The starting design was an antibody Fv set against a knottin scorpion toxin-like domain-containing protein from seed plants (Spermatophyta).

Target sequence: MDLSPKLSAVILLLLLLGSTGMECHSQSHRFKGPCVRDANCATVCLTEGFTGGKCEGFRSRCFCIKSC

Starting design: VH: EVQLVQSGPELKKPGASVKVSCKASGYTDSSPYINWVRQAPGQGLEWMGWINVGTGETTYADDFKGRFVFSLDTSVSTAYLQISSLKAEDTAVYYCERGNQFDNWGQGTLVTVSS VL: DIQVTQSPSSLSASVGDRVTITCITSTDVLGVLNWYQQKPGKVPKLLISGASILQPGVPSRFSGSGSGTDFTLTISSLQPEDVATYYCLQSYEDTMTFGQGTKVEIK

The predicted pose of the binder on its target:
């Protein structure tokens, strides 16, 4: 039984979440075109109930961002 | 920072073809989309379409479906615009643009088509 | 293709005047609209993205607003160096569309 390494991993994850906040990224359902500018993406993502947006992926599409 | 350097001015006769180059240099945090934009003398900007340098996918504005072809040579980090069957009304400056948080425009290539 | 109608086509104003330029899109573009400035003989320069997000290094007298189909670029106090042609660009769909441009002059 190895509680100390598992507890340490959980503590490190919690510290990371506590210090920076965990971000969840999901592809925008509403942004239809190529994502060139993060600001354009973020604008659309606000209409979807997210707090931000970023151009991501090989095809550079809009992904919405929220704390989770 | 990326720089986009375009080929020099072209003087062509109607019916000829032209190939404008747009070479990317410097390190890049840019979008994979290269846009082509036309500006006839004294006129506004017209979006012609884009090419995705990662996938090769292209999209053309309705007015530019036909004689206008975008292509890539990734071995030399260069995008191309080819215009076939040149007409006098193709006389314009042609820009390439590759943006992200900041826009990056090529310096423009003047193509003049005259008899 | 989404159509974009920009107005006015030109305007003349005095230094210090408030200048307003409007773009109307044929369909809702969800705020995916950029504003560009092009000075004579120069390449275009991005001023605003996301309808209202001012680009770094752009003077704070420039602002953008609007939603749905109606968008506005405002210069709160026109300066001599603002003489240029201004363009909006919708980039919401796979195809993009420039407005026709607004030439701004000092009278």
């Amino acid at each position: 039984m190895d509680l100390s390494p598992k507890l340490s991993a959980v503590i490190l994850l919690l510290l990371l979440l506590g210090s920076t906040g965990m971000e969840c990224h999901s592809q925008s359902h509403r942004f239809k075109g190529p994502c060139v500018r993060d600001a354009n993406c973020a604008t659309v993502c606000l209409t979807e109930g997210f707090t931000g947006g970023k151009c991501e992926g090989f095809r550079s599409r809009c992904f919405c961002i929220k704390s989770c | 920072e990326v720089q986009l350097v375009q080929s020099g001015p072209e003087l062509k006769k109607p019916g000829a073809s032209v190939k404008v180059s747009c070479k990317a240099s410097g390190y890049t945090d840019s979008s994979p989309y290269i846009n082509w934009v036309r500006q006839a003398p004294g006129q506004g900007l017209e979006w012609m379409g884009w090419i995705n340098v990662g996938t090769g996918e292209t999209t053309y504005a309705d007015d530019f479906k036909g004689r206008f072809v975008f292509s890539l040579d990734t071995s030399v980090s260069t995008a191309y615009l080819q215009i076939s069957s040149l007409k006098a009304e193709d006389t314009a400056v042609y820009y390439c643009e590759r943006g992200n948080q900041f826009d990056n425009w090529g310096q423009g290539t003047l193509v003049t088509v005259s008899s | 293709d989404i159509q974009v109608t920009q107005s006015p086509s030109s305007l003349s104003a005095s230094v210090g005047d408030r200048v307003t330029i409007t773009c109307i899109t044929s369909t809702d573009v969800l705020g995916v609209l950029n504003w560009y400035q092009q000075k004579p003989g120069k390449v275009p320069k991005l001023l605003i993205s996301g309808a209202s997000i001012l680009q770094p290094g752009v003077p704070s007298r420039f602002s953008g607003s609007g939603s749905g189909t109606d968008f506005t670029l405002t210069i709160s106090s026109l300066q001599p160096e603002d003489v240029a042609t201004y363009y909006c660009l919708q980039s919401y769909e796979d195809t993009m569309t420039f407005g026709q441009g607004t030439k701004v002059e000092i009278k």

Every structure and binding outcome described here was computed, not measured. Binder residues carry H: or L: for the heavy or light chain, unprefixed residues belong to the target, and numbering is sequential along each chain.

The Fv lay across the target's Arg30–Arg37 loop, the helix after it and a second loop around Phe58. H:Tyr33 and H:Trp50 rested on Pro34, H:Glu97 formed a salt bridge with Arg37, and L:Tyr92 lay along Arg30 to Gly33. On the helix, L:Asn34 and the backbone of L:Gly50 hydrogen-bonded to Asn40. Each round modified the template, meaning the best design up to that point.

## Round 1: H:Asn100

Leucine was put in place of H:Asn100, a CDR-H3 residue whose backbone hydrogen-bonded to Arg37. In the model, this made the binder less sticky toward the target, and the template was kept. The variant had no reliable pose, so contacts could not explain the loss.

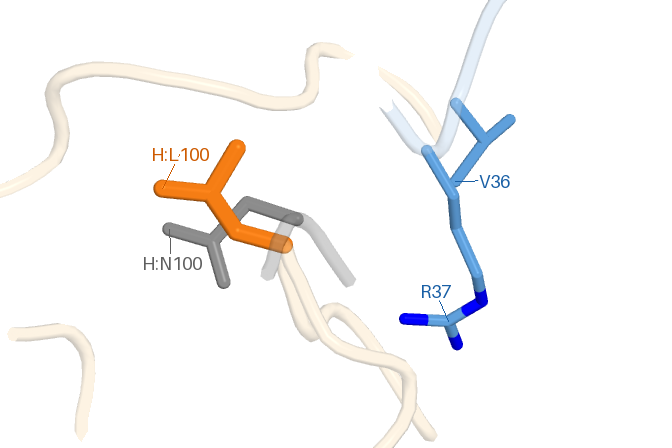
Leucine in place of H:Asn100 near Val36 and Arg37, with the old side chain gray, the new one orange and target residues blue. Only one of the repeated predictions is pictured each time, with dashes for its possible hydrogen bonds; the description keeps to bonds found in a majority of the models.

## Round 2: H:Thr55

Glutamine went in place of H:Thr55, which lay against Phe58 from CDR-H2. Predicted affinity was similar to that of the template, which stayed. Glutamine also rested on Phe58, suggesting that this contact did not depend on threonine's shape.

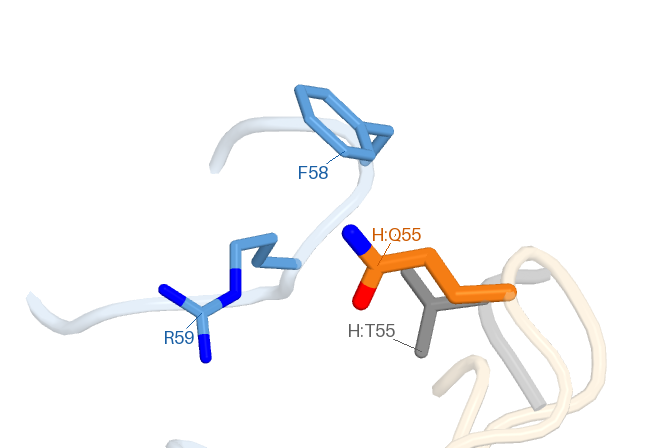
Glutamine in place of H:Thr55, with Phe58 and Arg59.

## Round 3: H:Asn100

Glutamate was tried in place of H:Asn100, the backbone partner of Arg37. The calculation placed the variant level with the template, and it was not adopted. Its pose was uncertain, leaving no evidence that the new acid paired with the arginine.

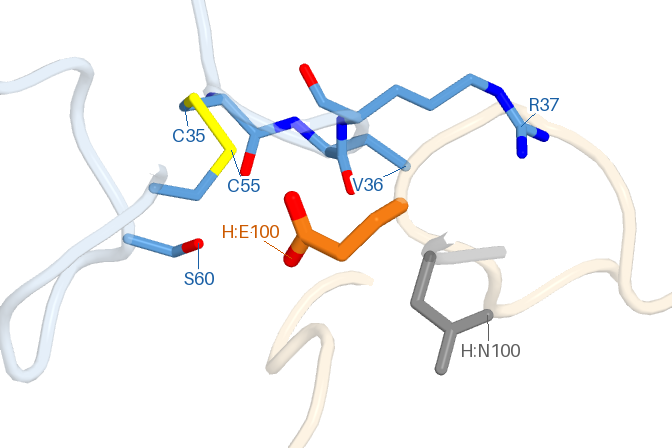
Glutamate in place of H:Asn100, laid onto the earlier design's pose, near Val36, Arg37 and Ser60.

## Round 4: L:Asn34

Glutamine was put in place of L:Asn34, the CDR-L1 residue hydrogen-bonded to Asn40. The swap rendered the modelled binder stickier, and the variant became the template. Glutamine lay against Arg37, and the framework residue L:Tyr36 gained a hydrogen bond to the same arginine. The extra methylene probably let the side chain reach Arg37 and help seat it against the light chain.

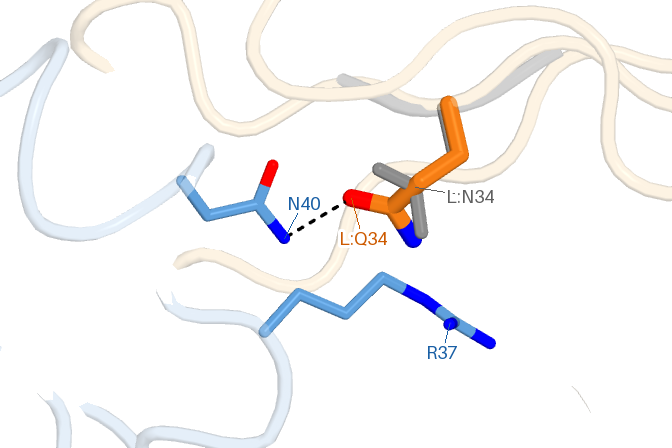
Glutamine in place of L:Asn34, with Arg37 and Asn40.

## Round 5: H:Gln101

Asparagine went in place of H:Gln101, a CDR-H3 residue then lacking any steady contact with the target. Predicted affinity was lower than the template's, and the swap was dropped. No dependable pose emerged, and the cost of shortening this amide went unexplained.

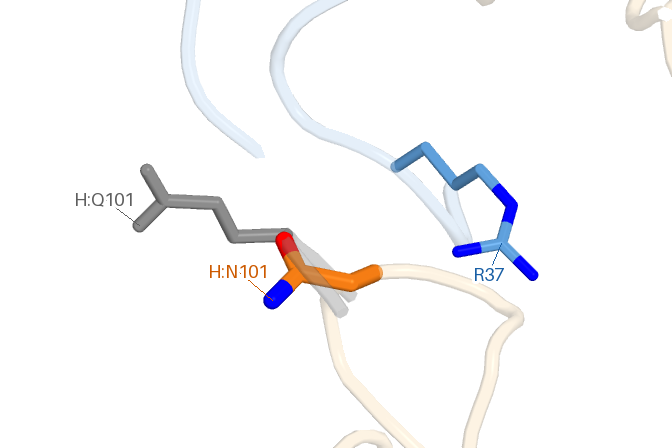
Asparagine in place of H:Gln101, laid onto the earlier design's pose, with Arg37.

## Round 6: H:Pro32, H:Glu97 and L:Glu93

This round combined tyrosine in place of H:Pro32, aspartate in place of H:Glu97 and arginine in place of L:Glu93. The proline had rested on Ser60, and the glutamates had formed salt bridges with Arg37 and Lys32, respectively. The prediction put the variant far below the template, which was retained. The pose was unresolved. A shorter acid might have fallen short of Arg37, and arginine might have repelled Lys32, but no single swap could be blamed.

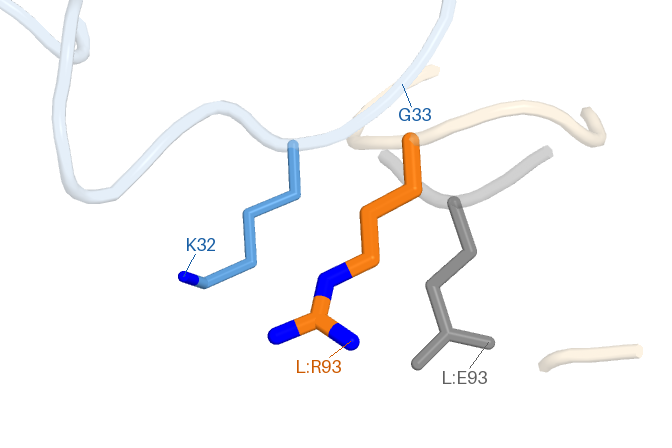
Arginine in place of L:Glu93, with Lys32 and Gly33.

## Round 7: L:Asp94

Glutamine was put in place of L:Asp94 in CDR-L3. The aspartate had paired with Arg61 at the start but by now only grazed it and Lys32 to Pro34. The modelled binder became stickier, and this variant took over as the template. Glutamine brushed the same loop without reaching Arg61, and L:Val32 lost its packing on Phe31. These contacts did not account for the gain, although the charge appeared dispensable.

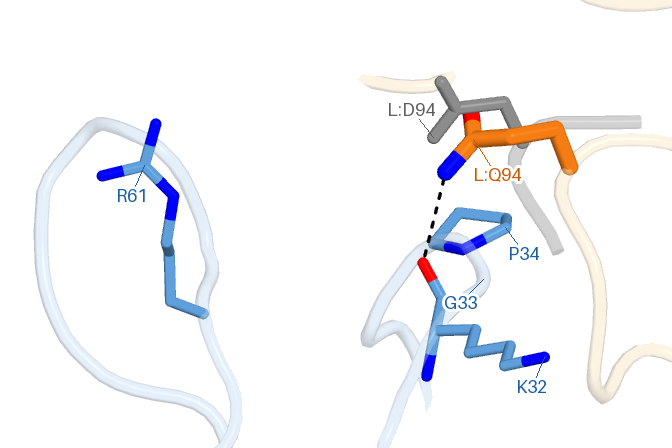
Glutamine in place of L:Asp94, with Lys32, Gly33, Pro34 and Arg61.

## Round 8: L:Gly31, L:Ser49 and L:Tyr92

The swaps were leucine in place of L:Gly31, tyrosine in place of L:Ser49 and aspartate in place of L:Tyr92. The two small residues had lightly touched the helix around Asn40, while L:Tyr92 lay on Lys32 and hydrogen-bonded to the backbones of Arg30 and Gly33. Predicted affinity fell far below the template's, and the variant was discarded. It had no trustworthy pose. Crowding at the helix and loss of the aromatic ring were both plausible causes, but could not be separated.

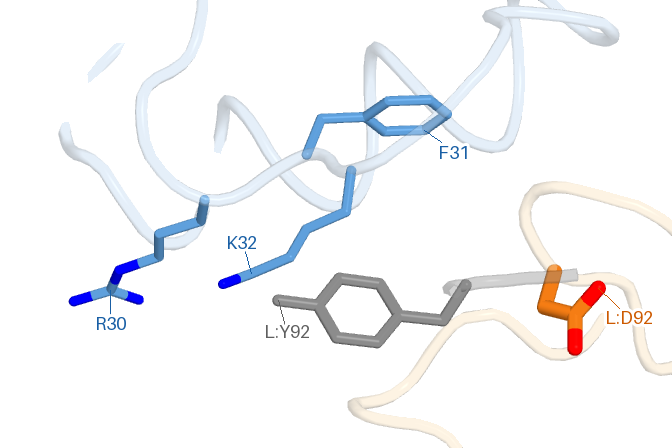
Aspartate in place of L:Tyr92, with Arg30, Phe31 and Lys32.

## Round 9: H:Gln101

Glutamate went in place of H:Gln101, which in the current template lay against Asp38 and hydrogen-bonded to it. The calculation ranked the variant far beneath the template, and glutamine stayed. Glutamate held no steady target contact, although H:Tyr33 gained packing on Ser60 and L:Gln34 a hydrogen bond to Asn40. Exchanging a hydrogen-bond donor for a negative charge beside Asp38 probably caused repulsion.

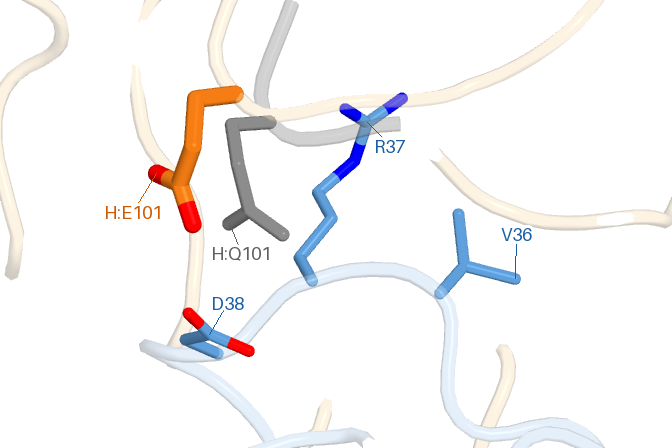
Glutamate in place of H:Gln101, with Val36, Arg37 and Asp38.

## Round 10: H:Phe102, L:Gln34 and L:Glu93

Tyrosine was put in place of H:Phe102, asparagine in place of L:Gln34 and aspartate in place of L:Glu93. H:Phe102 had grazed Arg37, L:Gln34 had hydrogen-bonded to Arg37 and rested on Asn40, and L:Glu93 had brushed Lys32 to Pro34. Together the swaps left the binder less sticky in the model, so the template stood. Asparagine bonded to Asn40 instead of Arg37, while the other two contacts remained faint. The loss was consistent with undoing round 4, though that reversal was not isolated.

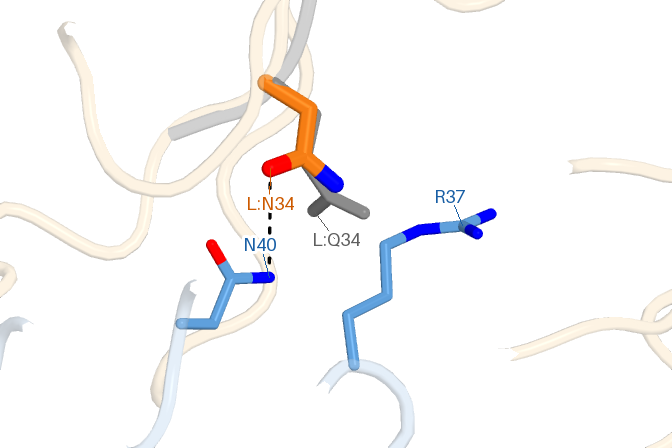
Asparagine in place of L:Gln34, with Arg37 and Asn40.

## Round 11: H:Trp50, H:Asn100 and L:Ser91

The variant carried tyrosine in place of H:Trp50, tryptophan in place of H:Asn100 and glutamine in place of L:Ser91. The old residues had, respectively, covered Pro34, bonded through the backbone to Arg37, and skimmed Gly33, Pro34 and Asn40. Predicted affinity was about the same as that of the template, which was kept.

Tyrosine still covered Pro34, tryptophan lay on Val36 and Cys55, and L:Gln91 made only light contacts. H:Gln101 gained a backbone bond to Val36 and packing on Arg37, and H:Tyr33 reached Ser60. However, the backbone bonds from L:Gly50 to Thr43 and from L:Tyr92 to Gly33 disappeared, so gains and losses may have cancelled.

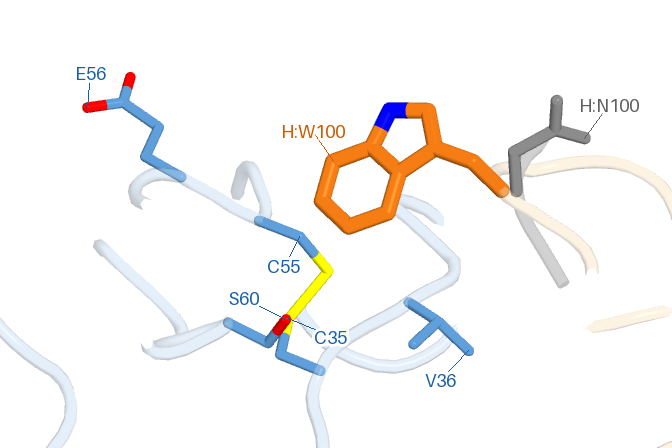
Tryptophan in place of H:Asn100, near Cys35, Val36 and Cys55.

## Round 12: L:Ser91

Aspartate went in place of L:Ser91, the CDR-L3 residue in faint contact with Gly33, Pro34 and Asn40. The prediction placed it far below the template, and it was rejected. Aspartate did gain a hydrogen bond to Asn40, but a neutral partner may have been poor compensation for stripping water from a carboxylate.

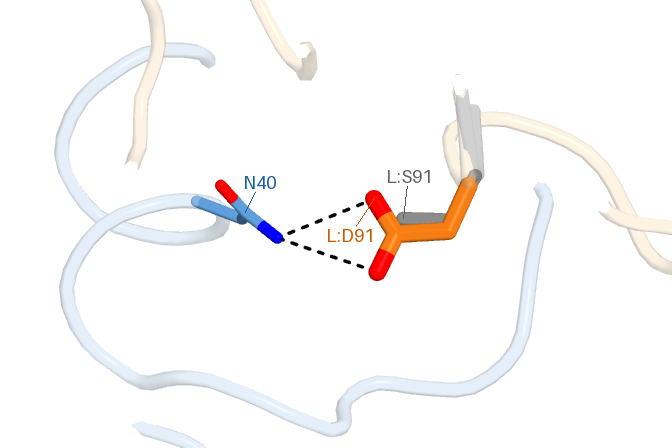
Aspartate in place of L:Ser91, with Asn40.

## Round 13: L:Gly50

Valine was put in place of L:Gly50 in CDR-L2, whose backbone hydrogen-bonded to Asn40 and Thr43. The modelled binder became far less sticky, and the template was unchanged. No reliable pose was found. With the backbone so close to the helix, there may have been too little room for a branched side chain.

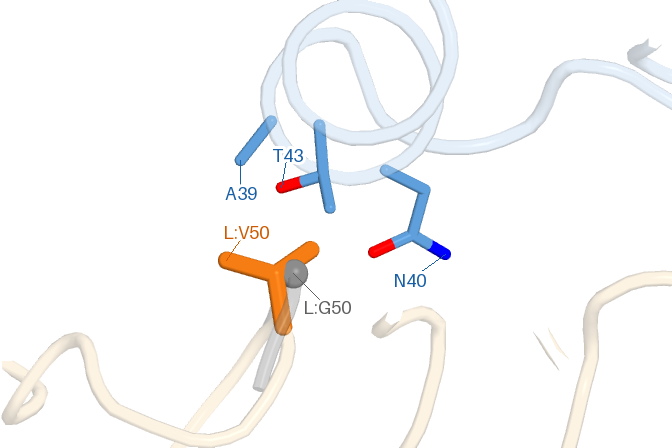
Valine in place of L:Gly50, with Ala39, Asn40 and Thr43.

## Round 14: L:Glu93

Aspartate was tried alone in place of L:Glu93, which lightly touched Lys32, Gly33 and Pro34. Predicted affinity was lower than the template's, so glutamate remained. Aspartate made the same faint contacts, and L:Val32 regained Phe31, neither of which explained the decline. The shorter acid may have reached Lys32 less easily, and it could also have contributed to the loss in round 10.

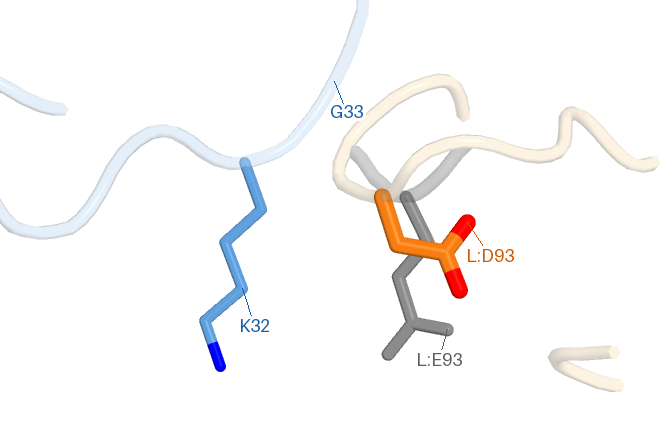
Aspartate in place of L:Glu93, with Lys32 and Gly33.

## Round 15: H:Asn100

Aspartate went in place of H:Asn100, still bonded through its backbone to Arg37. The calculation set the variant far below the template, and it was not carried forward. Aspartate merely brushed Arg37 and Ala39, and L:Gly50 lost its bond to Thr43, although L:Ser91 gained one to Asn40. Charge alone seemed an incomplete explanation, since glutamate had been tolerated on an earlier template. A short acid held near the backbone may have been harder to accommodate.

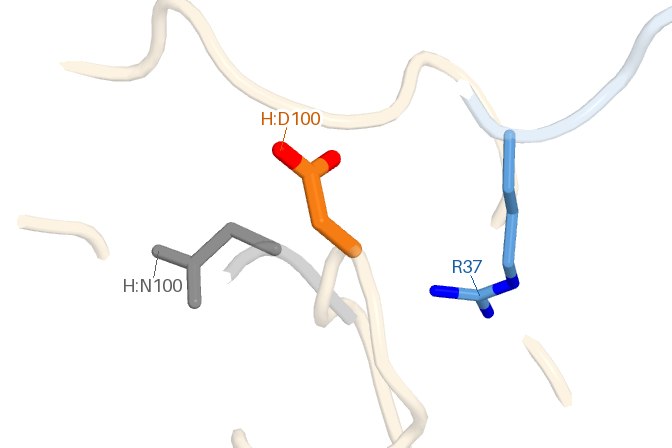
Aspartate in place of H:Asn100, with Arg37 and the old binder laid onto the new pose.

## Round 16: H:Asn100

Valine was put in place of H:Asn100 and so altered the same backbone partner of Arg37. In the model the binder was less sticky, and asparagine was retained. Valine only skimmed Val36 to Asp38, while L:Ser91 bonded to Asn40 and L:Met96 met Val36. The bond to Arg37 was gone, perhaps because branching shifted the loop, although round 11 had shown that its loss could be offset.

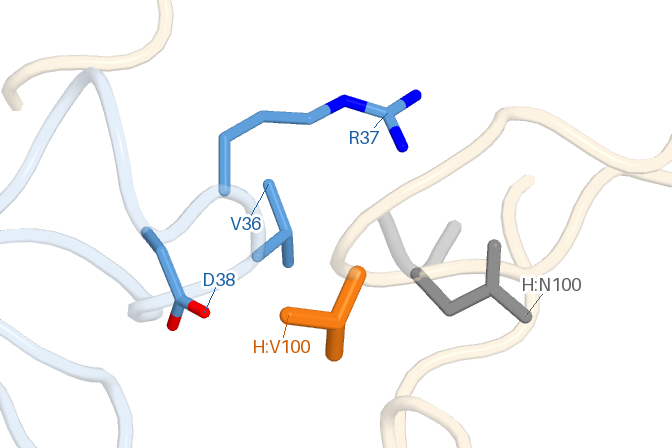
Valine in place of H:Asn100, with Val36, Arg37 and Asp38.

## Round 17: H:Tyr33, H:Thr55 and L:Gly50

This round combined phenylalanine in place of H:Tyr33, alanine in place of H:Thr55 and alanine in place of L:Gly50. The tyrosine had rested on Pro34 and Val36, the threonine by now only grazed Arg59, and the glycine backbone had bonded to Asn40 and Thr43. Predicted affinity was higher than the template's, and all three swaps were adopted.

H:Phe33 covered Cys35 and Ser60 as well as Pro34 and Val36, and H:Ala55 lay on Phe58. L:Ala50 kept the backbone bond to Asn40, though not to Thr43, and packed against Ala39 and Thr43. L:Gln34 gained a bond to Asn40 and L:Glu93 packing on Lys32, while L:Ile53 left Ala39. Closer nonpolar packing probably helped, with a methyl fitting where valine apparently had not, but no swap could be credited individually.

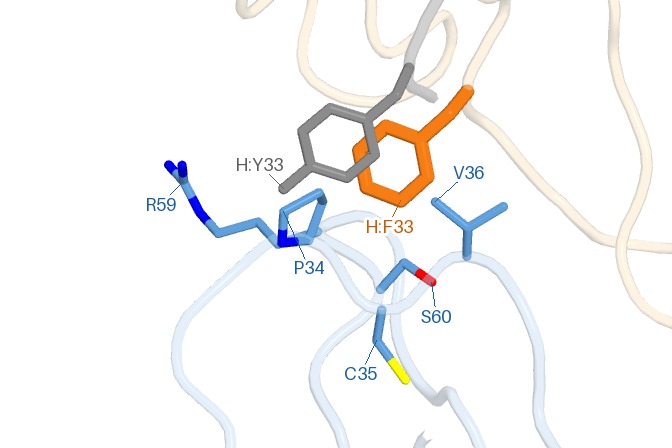
Phenylalanine in place of H:Tyr33, with Pro34, Cys35, Val36, Arg59 and Ser60.

## The resulting design

The best design overall was the round 17 variant: VH: EVQLVQSGPELKKPGASVKVSCKASGYTDSSPFINWVRQAPGQGLEWMGWINVGAGETTYADDFKGRFVFSLDTSVSTAYLQISSLKAEDTAVYYCERGNQFDNWGQGTLVTVSS VL: DIQVTQSPSSLSASVGDRVTITCITSTDVLGVLQWYQQKPGKVPKLLISAASILQPGVPSRFSGSGSGTDFTLTISSLQPEDVATYYCLQSYEQTMTFGQGTKVEIK

It carried the new residues H:Phe33, H:Ala55, L:Gln34, L:Ala50 and L:Gln94. It was predicted to bind far better than the starting design, with moderate confidence in the modelled interface.

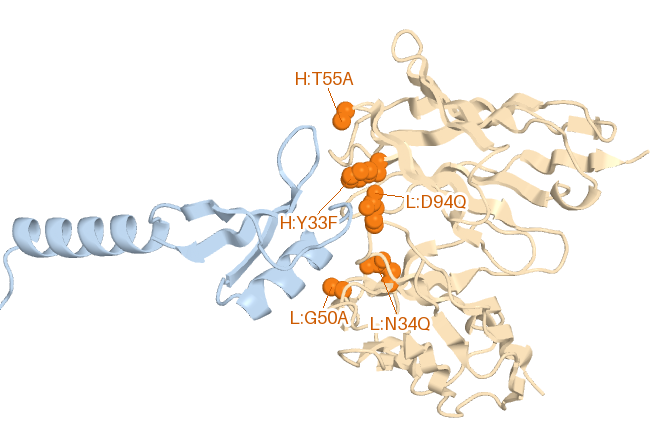
The whole final complex, with the target pale blue, the binder pale orange and side chains that differ from the start as orange spheres.

## What the target asked of a binder

The predictions favored a binder that surrounded Arg37, with an acid at H:Glu97, a hydrogen-bonding hydroxyl at L:Tyr36, a nonpolar surface at L:Leu46 and the backbone of H:Asn100. That asparagine also bonded to Asp38 in the final model, and no replacement improved on it. Aromatic rings suited the first loop, with H:Phe33 and H:Trp50 over Pro34 and L:Tyr92 along Arg30 to Gly33. Lys32 was best matched by the long acid of L:Glu93.

Against the helix, the models favored a small side chain at L:50 and neutral amides nearby, with glutamine outperforming asparagine at both L:34 and H:101. Glutamine was also preferred to aspartate at L:94, while H:55 accepted varied side chains. The swaps most clearly disfavored were valine at L:50 and new acids at H:101 or L:91, along with aspartate at H:100. Despite the target's many basic residues, added negative charge brought no predicted gain near Asp38 and Asn40.